The target is an IPExxxVDY family protein.

Target sequence: MSKIVLSLEEDYDFVLIGISCHTKDYRLCWELNKILAVDLIRAENLEISKKNIVSSFSFYEFIDDANYIEYYLISNRGNSGYLVPEQKTMDFFLMIKGNISDNHTKNCIAKINSLSLVLTSFNVNPNQLKSKQNLLF

Starting minibinder sequence: SEEDREWIEGLLYQGERFVKEQRERIERIFEKKMAEAGSEEEKERALRTYKRHMRKLEEDFKQIQKDFVEEVKEYLEKNHQ

Predicted complex (target, then binder):
Amino acid sequence: MSKIVLSLEEDYDFVLIGISCHTKDYRLCWELNKILAVDLIRAENLEISKKNIVSSFSFYEFIDDANYIEYYLISNRGNSGYLVPEQKTMDFFLMIKGNISDNHTKNCIAKINSLSLVLTSFNVNPNQLKSKQNLLF
Amino acid sequence: SEEDREWIEGLLYQGERFVKEQRERIERIFEKKMAEAGSEEEKERALRTYKRHMRKLEEDFKQIQKDFVEEVKEYLEKNHQ
């Protein structure tokens, strides 16, 4: 068995939450920081290069060194297409890397769903996405 | 109206507070990176990263101001039509 197959499976060991939210990324970021008690900060856009076309997506990050958890908020719609085209109804993804429990994940989704600006949010299995390679940054 | 005024002021406050909090976070990260830097190359990288974050935030602030103006116009049109 090649190391590439094992690395790819381990690379997708994160929680991915799809968020349907018809608002600006910075408004969602602000609300998420409040309801989740995290410190997402605006970083340079995530860039995906495919067939000489560069797509750029808004990107926020928070690295919680104390708890060994990383949070990323990423827009699904970019200047030249989608980050995850098979999930066009999701406007944003919140990615959580680290050892968090299923109960913690459910609590995060419940908190996000309680926001008036959010239409819906739910857990997405990244390994089942055709475009999952775009989520390795 | 007083309801319109409160809505507009709330929207403006959120935008300004977002930018202020983002700036504070960028500055904290820069200070941490400079304190941890063990070489001139690491210090230069930290400075470049800081400048990129601040430039991006300034671009976003300009867009946030445009968004605010447009949202206020749409709000007033709906509430007066």

All structures and binding outcomes here are computed predictions, and none has been measured.

## Mutant 1: arginine at 56

The first mutant has arginine in place of the binder's Lys56, which lies against the target's Arg42 despite their shared positive charge. We'd expect it to bind more strongly than the starting design, and it becomes the working design. Arginine keeps the charge conflict but also reaches target Ala43 and Glu44. The broader packing probably explains the gain, even though binder Leu11 loses contact with target Arg27.

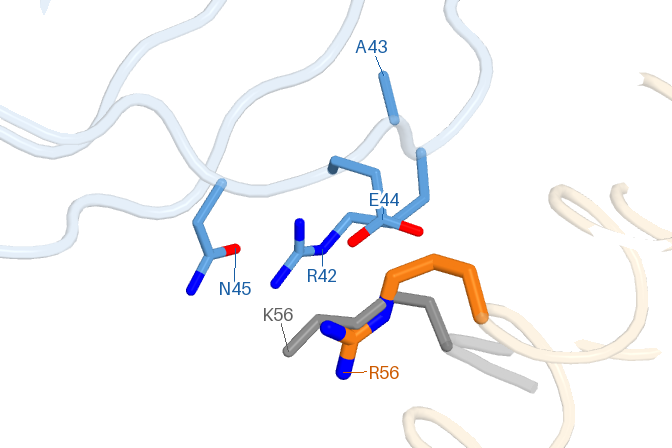
Arginine (orange) in place of Lys56 (gray), with target Arg42, Ala43, Glu44 and Asn45 in blue. The close-ups each come from a single predicted structure, whose polar contacts are dashed; the text follows the consensus of the predictions, so the two can differ.

## Mutant 2: glutamate at 14

Glutamate goes in place of Gln14, a first-helix residue that only grazes target Arg27 in the working design. The predicted binding call is much weaker, and no reliable bound arrangement emerges. So slight a contact does not explain the loss.

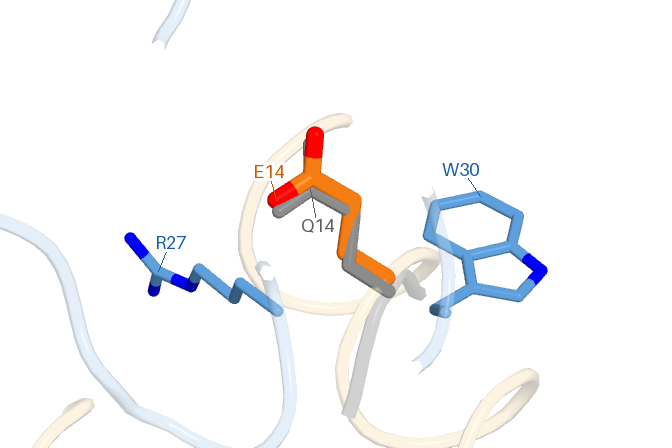
Glutamate in place of Gln14, with target Arg27 and Trp30.

## Mutant 3: methionine at 18

This mutant has methionine in place of Phe18, whose ring projects from the first helix against target Tyr26, Cys29 and Tyr60. The complex is predicted to form less readily than with the working design. Methionine keeps the Tyr26 contact but trades the others for target Arg27 and Trp30. A flexible chain probably fills this largely aromatic patch less well than a flat ring.

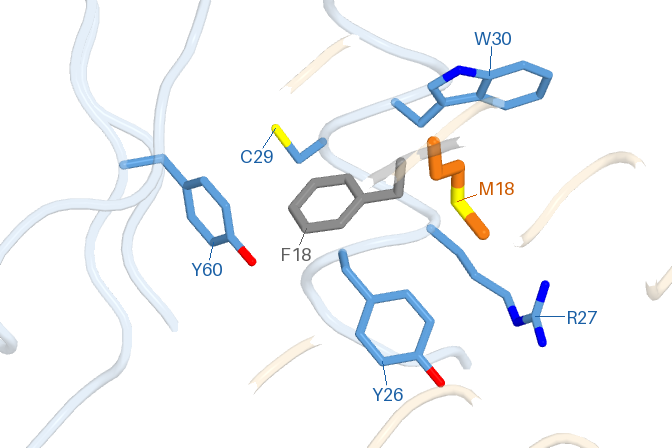
Methionine in place of Phe18, with target Tyr26, Arg27, Cys29, Trp30 and Tyr60.

## Mutant 4: threonine at 21

Threonine stands in place of Glu21, a first-helix residue that rests on target Trp30 and hydrogen-bonds to it. The binder is expected to hold on far more loosely than the working design does. It cannot be placed on the target with confidence, perhaps because threonine is too short to keep that bond.

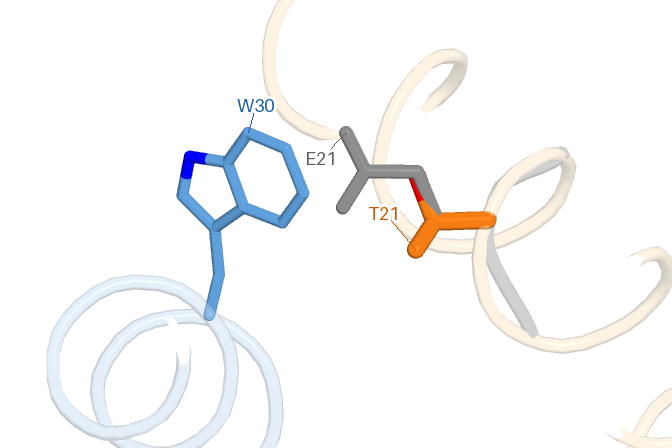
Threonine in place of Glu21, with target Trp30.

## Mutant 5: threonine at 14

Here threonine is in place of Gln14, which just brushes target Arg27. This mutant is a weaker predicted binder than the working design. Threonine brushes Arg27 too, while binder Asp60 loses its packing against target Arg42 and binder Arg52 gains a salt bridge to target Glu44. These mixed changes leave the preference for glutamine unexplained.

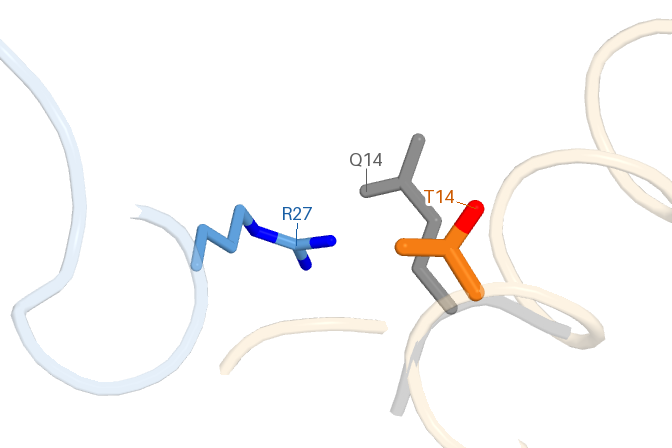
Threonine in place of Gln14, with target Arg27.

## Mutant 6: asparagine at 64

On the second helix, asparagine goes in place of Ile64, which sits against target Tyr26. We'd expect binding to be far weaker than the working design's. The modelled complex is too uncertain to assign contacts, but a small polar amide is probably a poor cover for the tyrosine ring.

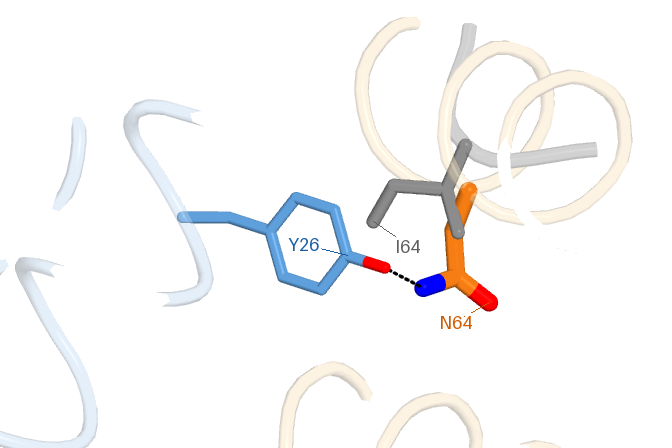
Asparagine in place of Ile64, with target Tyr26.

## Mutant 7: glutamate at 60

This mutant has glutamate in place of Asp60, a second-helix residue that touches target Arg42 and forms a salt bridge with it. The computed call is improved binding over the working design, so the replacement is carried forward. Glutamate keeps the bridge and adds packing and a hydrogen bond to target Tyr60. The reach of its extra methylene seems to outweigh approaching the negatively charged target Asp25.

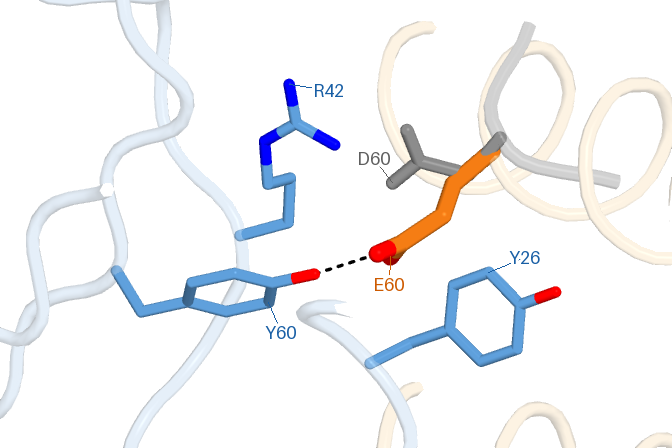
Glutamate in place of Asp60, with target Tyr26, Arg42 and Tyr60.

## Mutant 8: leucine at 56

Leucine goes in place of Arg56, which extends from the second helix along target Arg42, Ala43 and Glu44, its charge close to that of Arg42. The complex is predicted to form far more readily, and leucine joins Glu60 in the working design. It covers the same loop residues, so the likely benefit is packing without repulsion. The gain comes despite lost hydrogen bonds from binder Gln14 to target Arg27 and from binder Gln22 to the target's Arg42 backbone.

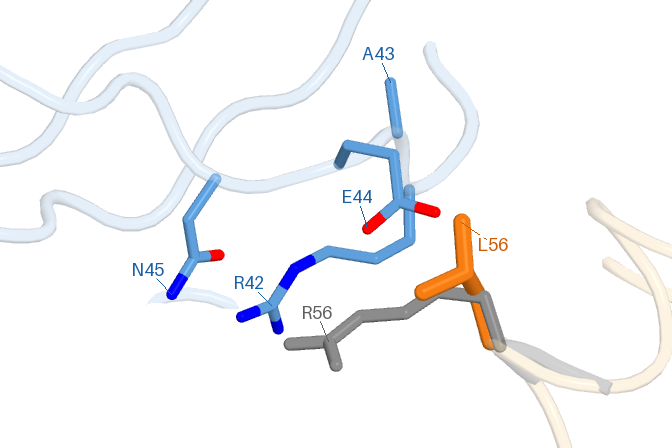
Leucine in place of Arg56, with target Arg42, Ala43, Glu44 and Asn45.

## Mutant 9: aspartate at 22

Aspartate stands in place of Gln22, a first-helix residue that hydrogen-bonds to the backbone of target Leu40 and leans on Ile41 beside it. The binder is predicted to grip far more loosely than the working design. Aspartate makes no consistent contact, and binder Phe18 loses touch with target Cys29. The shorter acid probably cannot reach the backbone, and it lacks the amide's ability to donate a hydrogen bond.

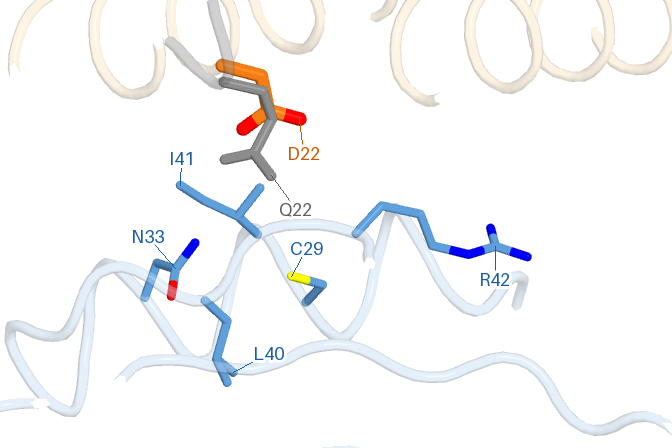
Aspartate in place of Gln22, with target Cys29, Asn33, Leu40, Ile41 and Arg42.

## Mutant 10: methionine at 22

Next is methionine in place of Gln22, the partner of target Leu40 and Ile41. This mutant is a far weaker predicted binder than the working design. Methionine still touches Ile41, as binder Ile26 and Ile29 now do, but the backbone hydrogen bond is gone and binder Phe18 again leaves target Cys29. Extra hydrophobic contact apparently cannot substitute for the amide.

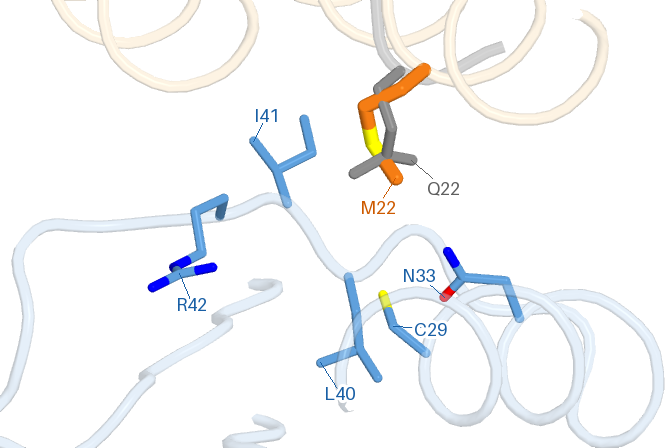
Methionine in place of Gln22, with target Cys29, Asn33, Leu40, Ile41 and Arg42.

## Mutant 11: lysine at 55

Lysine goes in place of Arg55, which forms a salt bridge from the second helix to target Glu44. We'd expect binding on par with the working design, which stays as it is. Lysine finds no lasting partner, but binder Arg52 takes up a bridge to Glu44 and may compensate.

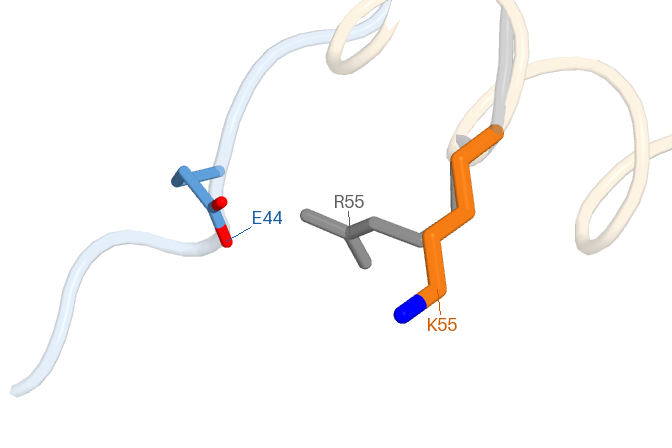
Lysine in place of Arg55, with target Glu44.

## Mutant 12: valine at 28

This mutant has valine in place of Arg28, a first-helix residue salt-bridged to target Asp39. The predicted call is essentially unchanged, and the working design keeps arginine. Valine makes no regular contact with the target. The bridge may be dispensable because binder Arg25 also pairs with Asp39.

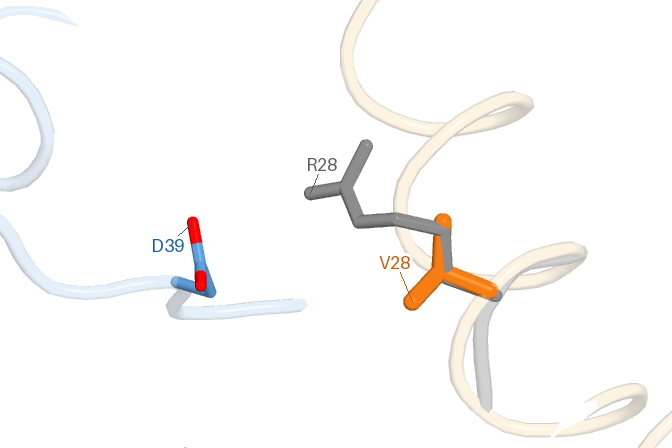
Valine in place of Arg28, with target Asp39.

## Mutant 13: alanine at 60

Alanine stands in place of Glu60, which sits near target Asp25, pairs with target Arg42 and hydrogen-bonds to target Tyr60. The complex is expected to form less readily than with the working design. Alanine only skims Arg42, suggesting that glutamate's interactions are worth more than relief from the nearby negative charge.

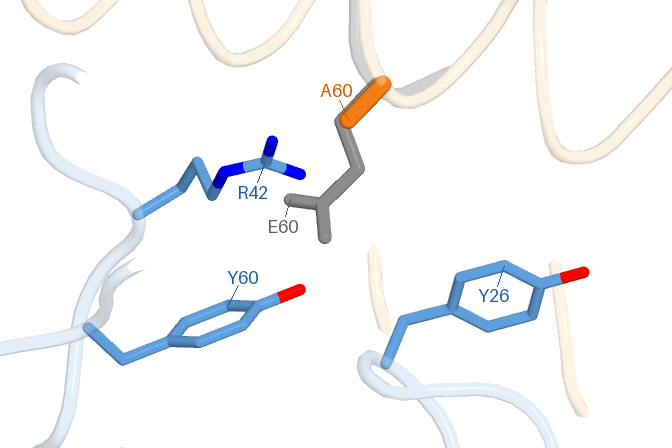
Alanine in place of Glu60, with target Tyr26, Arg42 and Tyr60.

## Mutant 14: tyrosine at 60

Here tyrosine is in place of Glu60, the link to target Arg42 and Tyr60. The modelled binder holds on far more loosely than the working design. The new side chain hydrogen-bonds to target Asp25 and Tyr60 and lies against target Tyr26 and Arg42, but cannot form a salt bridge. Binder Asp67 also loses its hydrogen bond to target Tyr26. Since the loss exceeds alanine's, the ring's bulk probably adds to the cost of removing the charge.

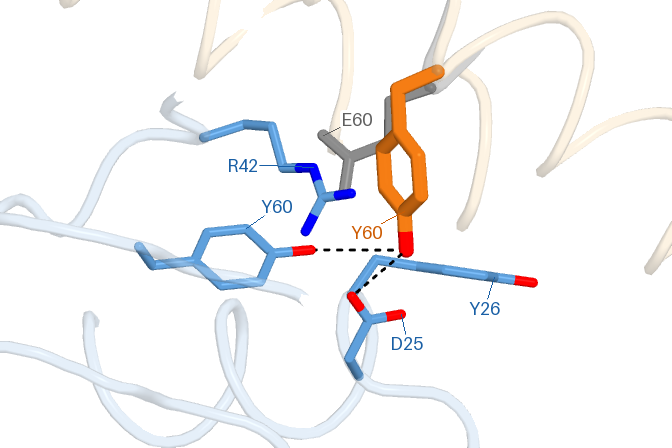
Tyrosine in place of Glu60, with target Asp25, Tyr26, Arg42 and Tyr60.

## Mutant 15: methionine at 64

Methionine goes in place of Ile64, which rests on target Tyr26. This mutant is predicted to be about as effective a binder as the working design and is not carried forward. Methionine covers the same ring. Set beside the asparagine result, this suggests that hydrophobic character matters more here than exact shape.

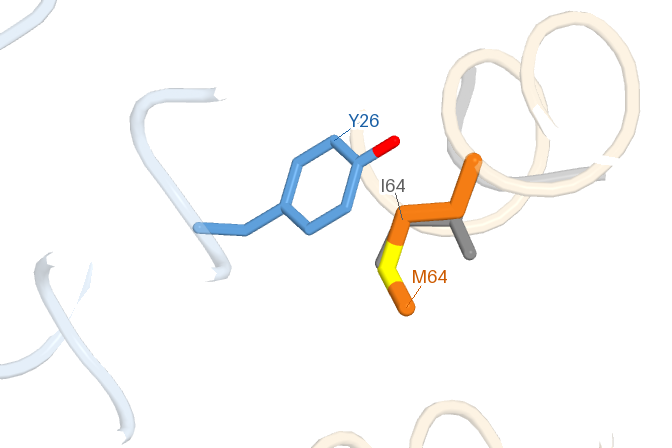
Methionine in place of Ile64, with target Tyr26.

## Mutant 16: tryptophan at 53

This mutant has tryptophan in place of His53, a second-helix residue touching target Ile41. We'd expect binding comparable to the working design's, so histidine stays. Tryptophan keeps that contact and hydrogen-bonds to target Glu61, while binder Gln22 loses its packing against Ile41. The gains and losses may cancel.

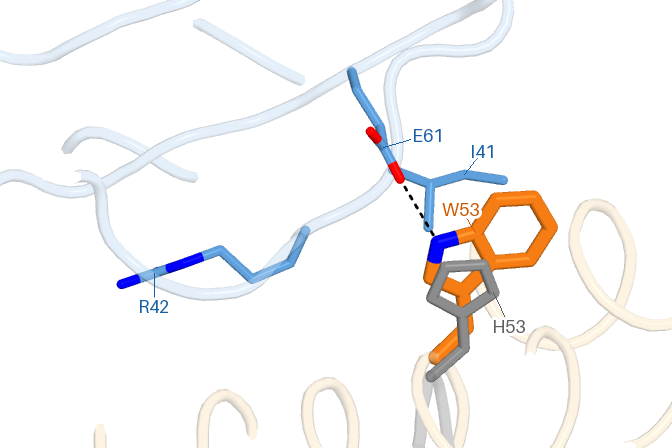
Tryptophan in place of His53, with target Ile41, Arg42 and Glu61.

## Mutant 17: arginine at 33

Arginine stands in place of Lys33, a first-helix residue with no persistent target contact. The computed call is about the same as for the working design, which retains lysine. Arginine finds no stable partner either, probably because the position is peripheral.

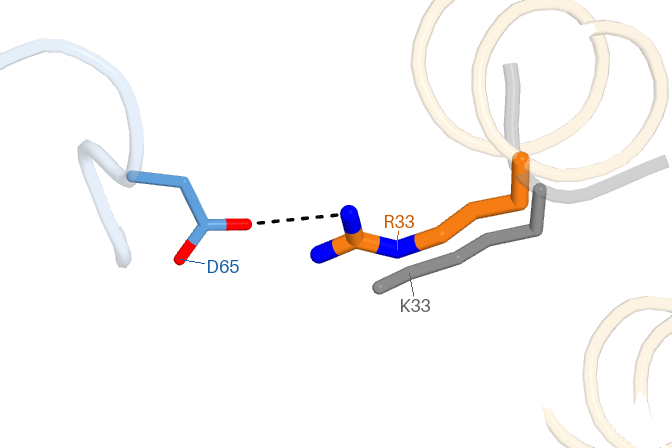
Arginine in place of Lys33, with target Asp65.

## Mutant 18: isoleucine at 25

Isoleucine goes in place of Arg25, a first-helix residue that lies across target Asn33, Asp39 and Ile41 and is salt-bridged to Asp39. The complex is predicted to form about as readily, leaving the working design unchanged. Isoleucine still touches Asp39 and Ile41, and binder Glu21 gains a salt bridge to target Lys34. Together these may make up for the lost bridge.

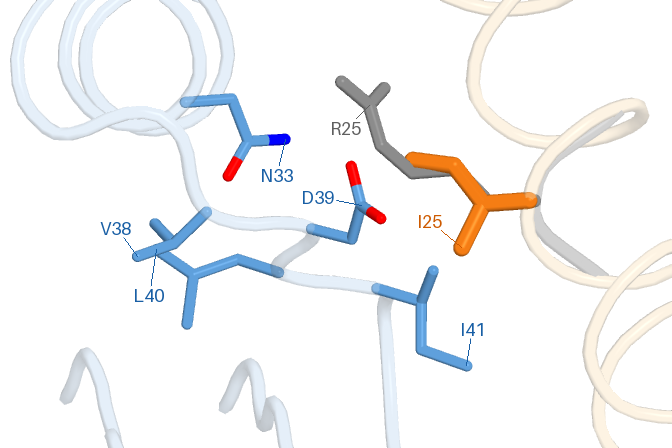
Isoleucine in place of Arg25, with target Asn33, Asp39 and Ile41.

## Mutant 19: tryptophan at 21

Here tryptophan is in place of Glu21, the hydrogen-bond partner of target Trp30. This mutant is a far weaker predicted binder than the working design. The ring contacts target Trp30, Asn33 and Asp39, but the hydrogen bond disappears, as does binder Arg28's bridge to Asp39. As with threonine, losing the bond to Trp30 is a plausible cause.

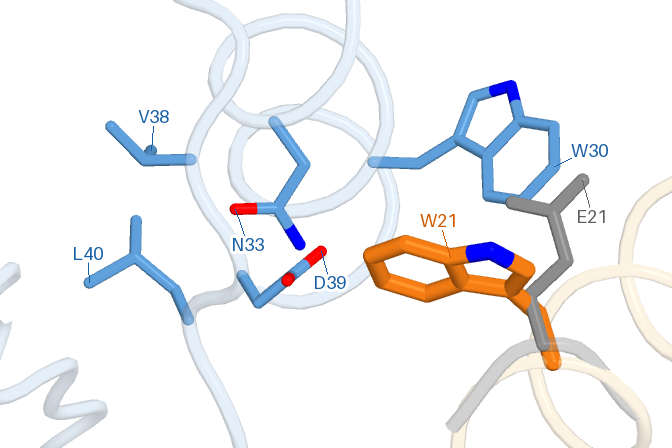
Tryptophan in place of Glu21, with target Trp30, Asn33 and Asp39.

## The final design and the target's preferences

The best design overall is mutant 8, with leucine in place of the original Lys56 and glutamate in place of Asp60. It is predicted to bind far more strongly than the starting design, through a confidently modelled interface.

Final sequence: SEEDREWIEGLLYQGERFVKEQRERIERIFEKKMAEAGSEEEKERALRTYKRHMRLLEEEFKQIQKDFVEEVKEYLEKNHQ

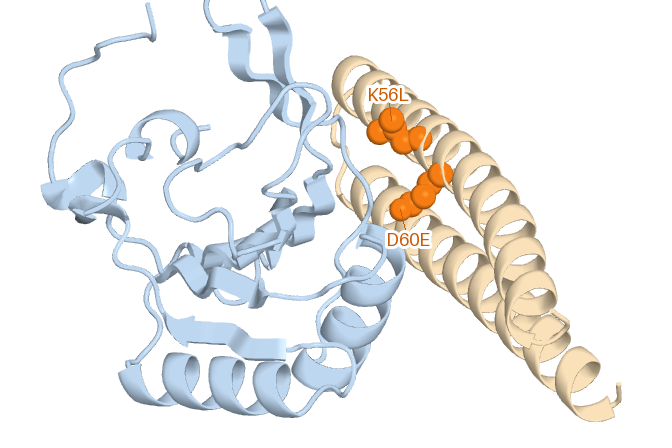
The whole final complex, with the target pale blue, the binder pale orange, and binder Leu56 and Glu60 as orange spheres.

Around the target's Arg42, the predictions favor an uncharged hydrophobic side chain at binder position 56 and an acid at 60 long enough to reach target Tyr60 as well. Against target Tyr26, they favor an aromatic ring at binder position 18 and a hydrophobic residue such as isoleucine or methionine at 64. They also favor keeping binder Glu21 and Gln22, apparently for their hydrogen bonds to target Trp30 and the target's Leu40 backbone, and binder Gln14, for reasons the contacts do not reveal. Binder Asp67 and Glu71 form salt bridges to target Lys24 and Arg27, but their importance is untested.

Binder positions 25, 28, 33, 53 and 55 each tolerate the one replacement tried. The predictions argue against positive charge at 56, a small polar residue at 64, a tiny or bulky neutral residue at 60, and trading the hydrogen bonds at 21 or 22 for hydrophobic contact.